Researcher: What is the target?

Modeller: A LuxR C-terminal-related transcriptional regulator from Gammaproteobacteria, possibly just one domain of it. The site runs along a helical stretch and the following loop, and takes in nearby arginines and the chain's C-terminal end.

Researcher: The target sequence is: ELVSAITQVMAGKRVIDSELLLNSLGEQDPLSDKERQALRLAADGQSTSEIASALFIAEGTARNYLSEAINKLSAANRIDAARIARQKGWL

The starting design, an 87-residue minibinder, is: SPAEERAEARAQARHLKKVYRNGGNLTPESLRTERKKKIIREIFKGQSDDGIKLFKKFAEEEAEKLSEKDRKDFLEIVDTIIEIVRQ

Here is the predicted structure of the unmutated complex.
């Protein structure tokens, strides 16, 4: 009985996750290549300075890419932006 | 379970039609980007060949509810998705 209930909840979660990914097929990816690269590195725990070094850009430029990614995704911060982008399949 | 796989396939087909009707970037060409192929493989990850066949069957049923032009376009999308899943 408990195993059956857990199984039904897990199946419902799978359907919801599938619908979110299907939505992504019809959405245009709003991230530029640089914004994606910066956000990916931020999701891995790198600081803005480390991201700038990894991408061979100025720290202010890296901050702007992250700010643009956050804004485009209507996210609260870079970690929230990374979560949203991964859910959508944009990272 | 087979019942869960059938329900999932039906939900996927209905939702794909909804995405198509909403008019985004859902075309065979757009689906062949490396990023979209990755998304497609994730959607169908862990589904059996029977599950994929059920998805196709239910998508064909949904397509019958569309105009002739939309039916052809939608089925092209379905065929592209299945091609990507199998390769």
């Amino acid at each position: 009985e408990l195993v059956s209930a857990i199984t039904q909840v897990m199946a419902g979660k799978r359907v919801i996750d599938s619908e979110l990914l299907l939505n992504s097929l019809g959405e245009q990816d709003p991230l530029s290549d640089k914004e994606r690269q910066a956000l990916r590195l931020a999701a891995d725990g790198q600081s803005t300075s480390e991201i700038a070094s990894a991408l061979f850009i100025a720290e202010g430029t890296a901050r702007n890419y992250l700010s643009e990614a956050i804004n485009k995704l209507s996210a609260a911060n870079r970690i929230d932006a990374a979560r949203i982008a991964r859910q959508k399949g944009w990272l | 379970s087979p019942a869960e796989e059938r329900a999932e396939a039906r939900a996927q087909a209905r939702h794909l039609k909804k995405v198509y009707r909403n008019g985004g970037n859902l075309t065979p060409e757009s689906l062949r980007t490396e990023r979209k192929k990755k998304i497609i493989r994730e959607i169908f990850k862990g589904q059996s060949d029977d599950g994929i066949k059920l998805f196709k069957k239910f998508a064909e049923e949904e397509a019958e509810k569309l105009s002739e032009k939309d039916r052809k376009d939608f089925l092209e999308i379905v065929d592209t998705i299945i091609e990507i899943v199998r390769q």

Modeller: Every structure and outcome here is a computed prediction, untested by experiment. All substitutions are in the binder.

Researcher: The first trial is L26P. L26, in a binder loop, rests against target L25. Is predicted binding diminished?

Modeller: Yes, diminished, and no reliable pose emerges. Proline may distort the loop as well as removing leucine's hydrophobic contact.

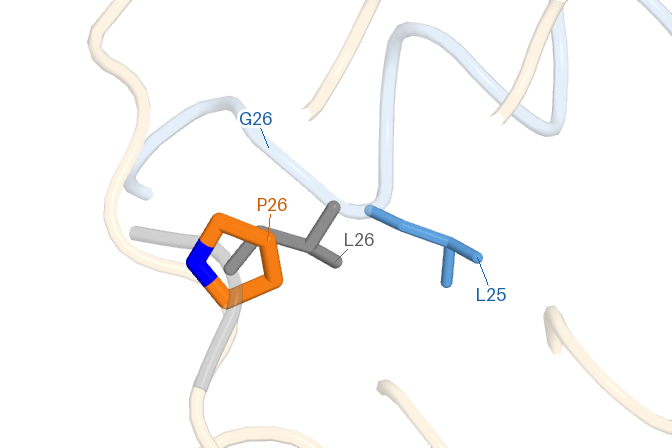
L26P laid onto the earlier pose near target L25 and G26, with the old side chain gray, the new one orange and target residues blue. These views use one predicted model apiece and draw its polar contacts as dashes; the text counts only contacts that most of the models share.

Researcher: In the binder's first helix, E4 grazes target T7, A11 and R14, while E8 forms a salt bridge with R14. Quick check on E4H with E8S: predicted gain, loss, or wash?

Modeller: A wash. Neither new residue keeps a steady contact, suggesting that the salt bridge contributes little.

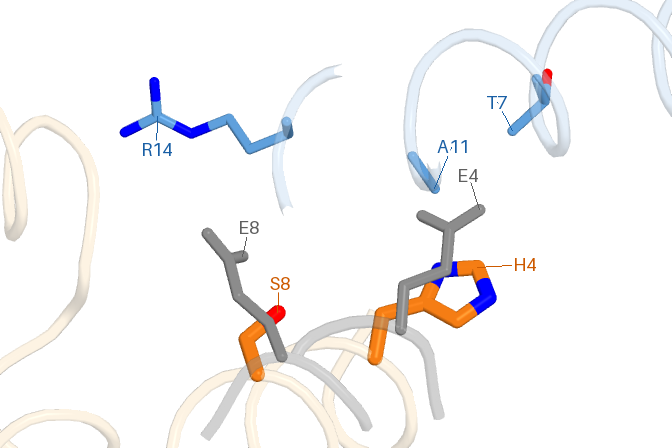
E4H and E8S beside target T7, A11 and R14.

Researcher: With E8Y alone replacing that salt bridge, is modelled binding tightened or loosened?

Modeller: Seemingly neither. Tyrosine lies against target R14, V15 and S18 and hydrogen-bonds to S18. Binder Q12, R35 and I39 each lose some packing, which may offset that.

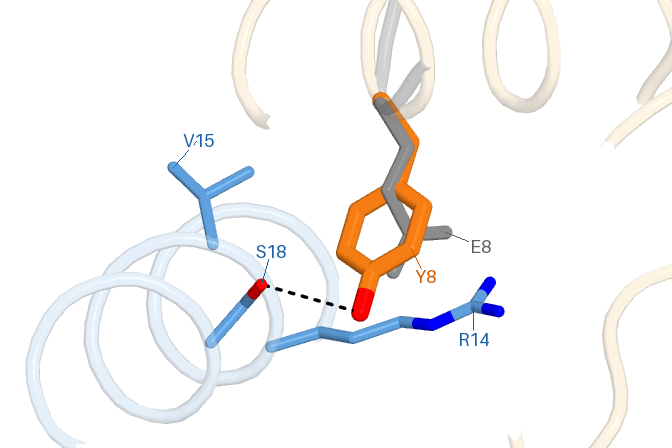
E8Y near target R14, V15 and S18, with the old binder laid onto the new pose.

Researcher: In the binder's third helix, R35 pairs with target D29, touches R36 and W90, and hydrogen-bonds to W90's backbone. K36 contacts target L25 and hydrogen-bonds to its backbone. Would R35I with K36I be expected to raise or lower binding?

Modeller: Lower it sharply, most likely, and the pose becomes uncertain. Isoleucine side chains cannot make those polar bonds, though I cannot separate the two substitutions' effects.

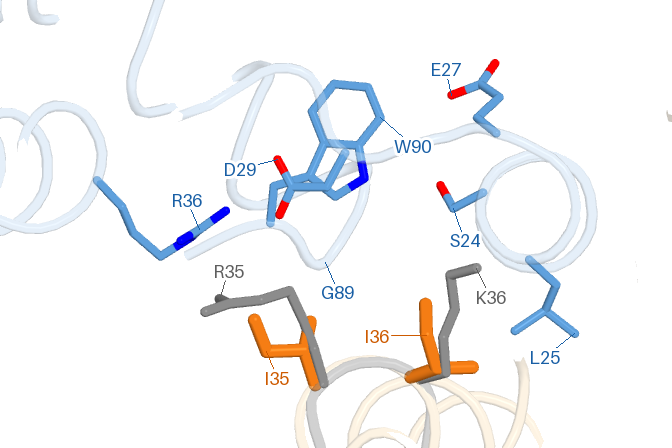
R35I and K36I laid onto the earlier pose near target L25, D29, R36 and W90.

Researcher: E4D with L26V shortens both the residue grazing target T7, A11 and R14 and the one against L25. Would ordering it give me a better predicted binder?

Modeller: No, an equivalent one. D4 still skims the same residues, and V26 only brushes target L25 and G26. Since looser packing is tolerated, the earlier proline's problem may be backbone shape.

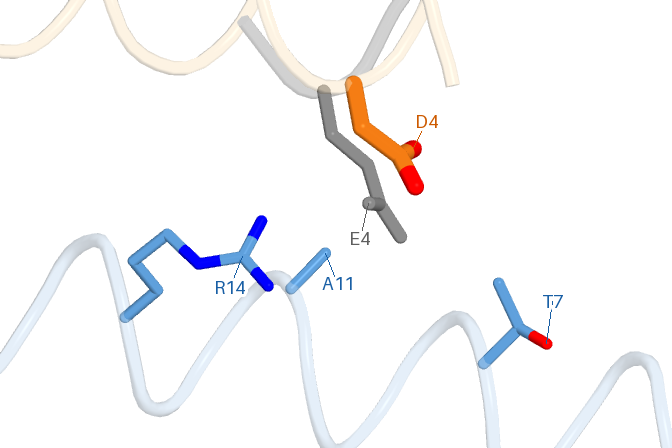
E4D beside target T7, A11 and R14.

Researcher: Binder V19 lightly touches target L22, N23 and G26, and R35 bonds to D29 and W90. How would V19F with R35W change the predicted interaction?

Modeller: It would weaken it, leaving no dependable pose. Losing the arginine's polar bonds is a plausible cause, but so is crowding by either ring.

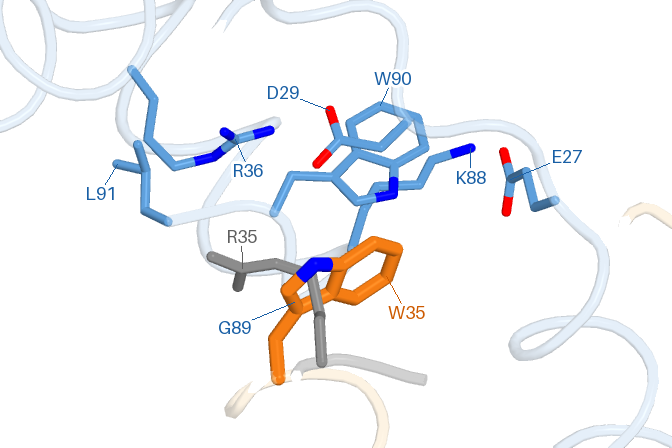
R35W near target D29, R36, G89 and W90.

Researcher: Binder Q12 hydrogen-bonds to target S18 and leans on L22. Is computed binding diminished in the Q12R variant?

Modeller: No, it is about unchanged. Arginine keeps both contacts, probably doing glutamine's job, and binder E4 picks up a salt bridge with target R14. The starting design remains the running best.

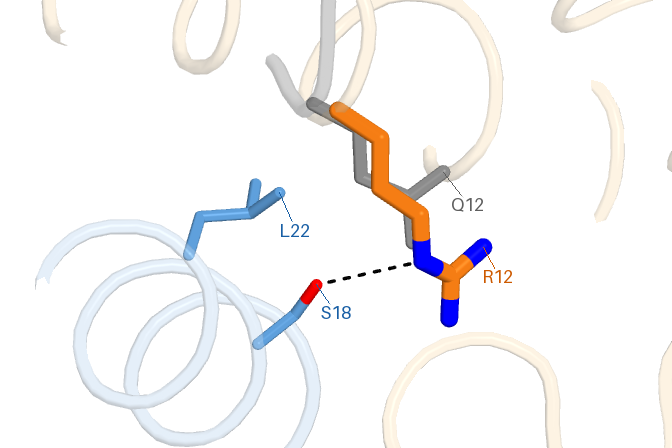
Q12R beside target S18 and L22.

Researcher: Now Q12L with H15Q. Q12 meets target S18 and L22, while H15 touches E19 and L22 and hydrogen-bonds to N23 and E19's backbone. Predicted gain, loss, or wash?

Modeller: Gain, so both carry forward. L12 packs against target S18, and Q15 keeps histidine's contacts except the backbone bond. Binder E8 and V19 settle against target V15 and N23, although N25 loses a backbone bond to target G26. The helix may sit more snugly, but neither substitution can take sole credit.

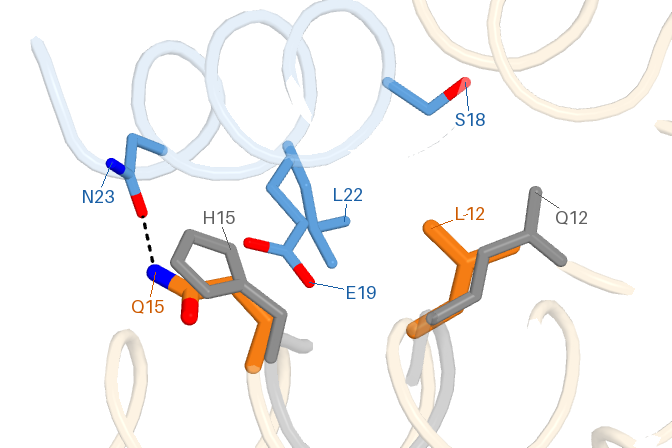
H15Q and Q12L beside target S18, E19, L22 and N23.

Researcher: Binder V19 now rests on target N23. With V19T, is predicted binding tightened or loosened?

Modeller: Tightened, by the look of it, and T19 stays. The contact is unchanged, so it doesn't explain the gain. A hydroxyl may simply suit asparagine's polar amide better than a methyl does.

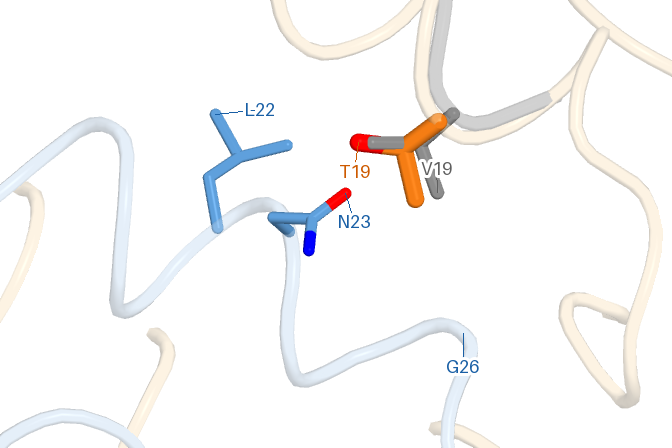
V19T near target L22, N23 and G26.

Researcher: In the running best, L12 touches target S18 and L22, and I40 touches L25. Would L12F with I40L be expected to raise or lower binding?

Modeller: Lower it greatly, most likely. Both keep their partners, but binder L16 loses target L22 and binder E42 loses L21. Either new shape could be disturbing the fit.

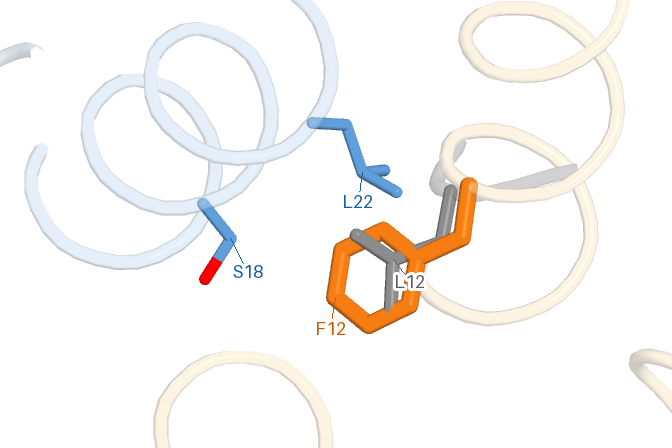
L12F beside target S18 and L22.

Researcher: Binder E8 pairs with target R14 and touches V15. Would ordering E8F give me a better predicted binder?

Modeller: Yes, a better one, which becomes the running best. The ring covers target R14, V15 and S18, and hydrogen bonds appear from binder T19 to target N23 and binder K36 to target E27's backbone. Burying this patch probably outweighs an exposed salt bridge. Tyrosine's lack of benefit could reflect its hydroxyl or the earlier surrounding sequence.

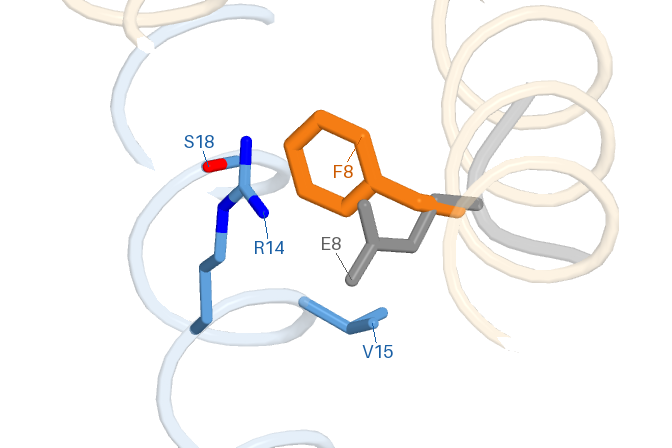
E8F beside target R14, V15 and S18.

Researcher: Binder L12 sits against target S18 and L22. How would L12M change the modelled interaction?

Modeller: It would strengthen it, so M12 is kept. Methionine also reaches target E19, perhaps because its flexible, unbranched chain follows the surface better. Binder E4 now meets target A11, and binder R35 hydrogen-bonds to target G89's backbone.

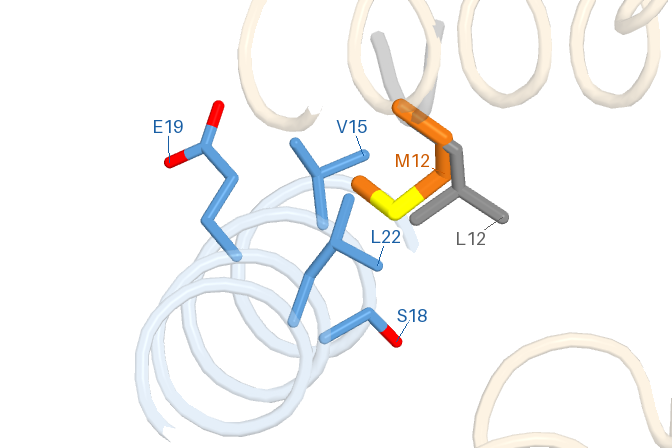
L12M near target V15, S18, E19 and L22.

Researcher: Q47, in a binder loop, just grazes target R14. Is predicted binding diminished in the Q47V variant?

Modeller: No, it is much the same. Valine makes equally faint contact, so the position seems peripheral.

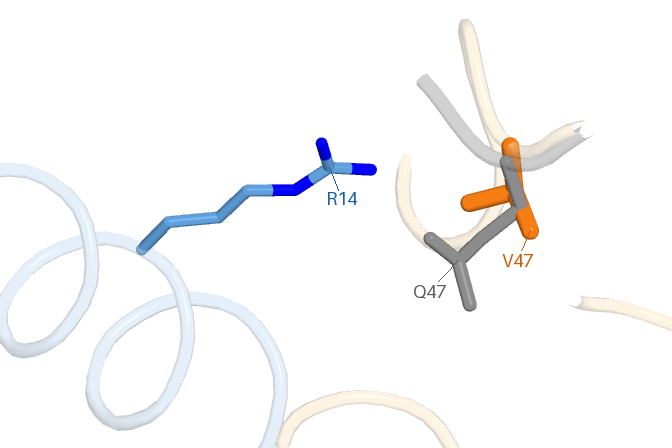
Q47V near target R14.

Researcher: L31, in the binder's second helix, presses on target L25. For L31F: predicted gain, loss, or wash?

Modeller: A large loss. Phenylalanine still touches target L25, but binder L26 no longer does. Binder R35 loses its packing on target R36, and T19's hydrogen bond moves from target N23 to L22's backbone. The ring probably crowds the cluster around L25.

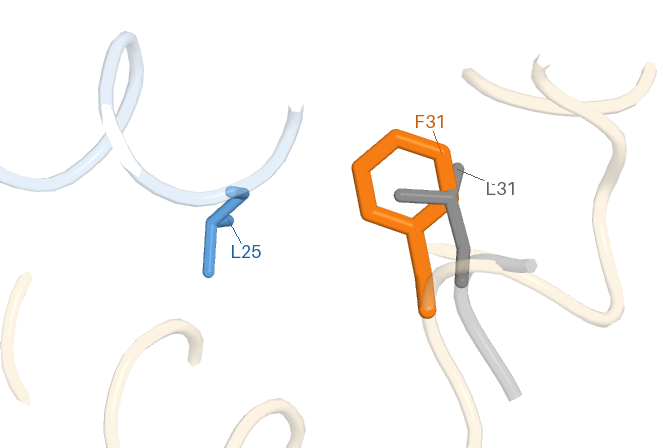
L31F beside target L25.

Researcher: Binder R41 has no steady contact with the target. With R41K, is computed binding tightened or loosened?

Modeller: Seemingly neither. Lysine keeps the charge and likewise makes no lasting contact.

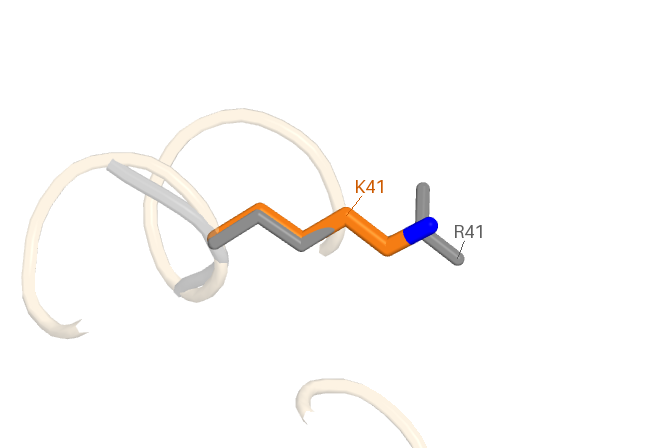
R41K, with no target residue close enough to draw.

Researcher: Binder I43 packs against target L21 and L22, and Q47 skims R14. Would I43A with Q47E be expected to raise or lower binding relative to the running best?

Modeller: Lower it, most likely. E47 forms a salt bridge with target R14, and A43 still touches both leucines and adds a backbone hydrogen bond to S18. However, binder Q15 and L16 lose target L22, and T19 loses its bond to N23. I suspect alanine underfills the hydrophobic centre, but it isn't tried alone.

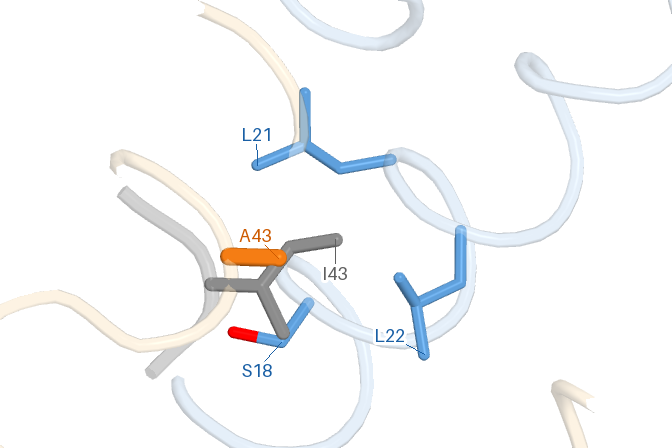
I43A beside target S18, L21 and L22.

Researcher: Binder F8 covers target R14, V15 and S18. Would ordering the reversion F8E give me a better predicted binder?

Modeller: No, a far worse one. The salt bridge with target R14 returns and V15 contact remains, but S18 contact goes. Binder M12 loses target E19, and the hydrogen bonds to target N23 from T19 and to G89 from R35 disappear. In this sequence, the ring appears to help seat the wider interface.

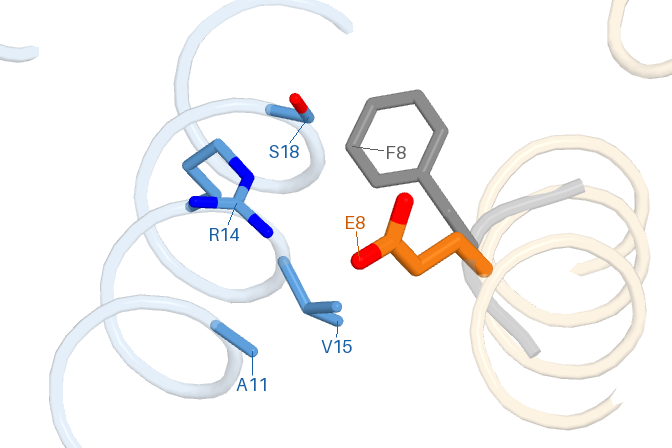
F8E near target A11, R14, V15 and S18.

Researcher: Binder E4 rests on target A11. How would E4A change the predicted interaction?

Modeller: It likely wouldn't change it. Alanine makes no steady contact, while binder N25 regains its backbone bond to target G26. Position 4 again looks permissive, and E4 stays.

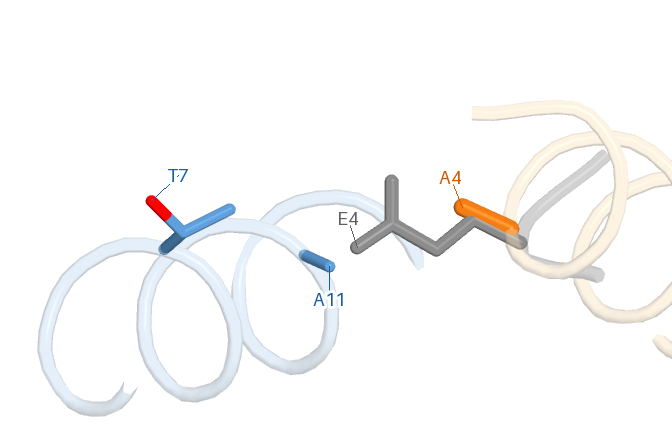
E4A near target T7 and A11.

Researcher: Which design is best overall?

Modeller: The one carrying E8F, Q12M, H15Q and V19T. It is predicted to bind far better than the start, with a confidently modelled interface.

Its sequence is: SPAEERAFARAMARQLKKTYRNGGNLTPESLRTERKKKIIREIFKGQSDDGIKLFKKFAEEEAEKLSEKDRKDFLEIVDTIIEIVRQ

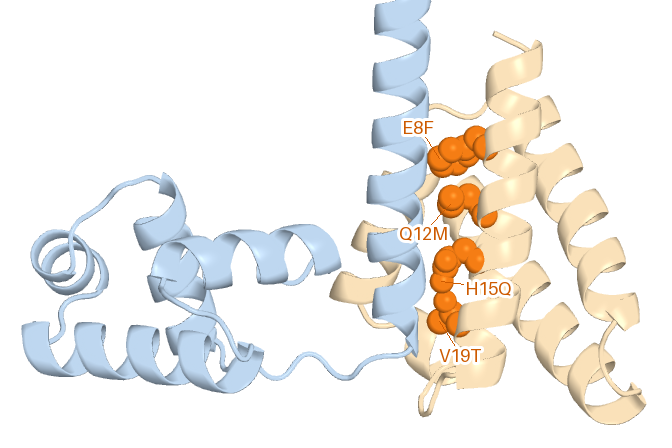
The final complex, with the target pale blue, the binder pale orange and side chains that differ from the start as orange spheres.

Researcher: What does this target want from a binder?

Modeller: The predictions favor close hydrophobic packing along its helix, with polar residues at the margins. Binder position 8 suits phenylalanine over target R14, V15 and S18, and position 12 suits flexible methionine across S18, E19 and L22. Threonine at 19 suits target N23, while glutamine at 15 is supported only as part of a pair.

Aliphatic side chains at binder positions 16, 26, 31, 39, 40 and 43 enclose target L21, L22 and L25. Binder R35 and K36 add polar bonds to target D29 and nearby backbone, and seem worth keeping. Positions 4, 41 and 47 appear to offer little.

The predictions argue against a ring at 31 or trading F8 for a salt bridge. Less conclusively, they disfavor proline at 26, where the mechanism is unclear, and, from paired substitutions, shrinking I43, replacing R35, or combining F12 with L40.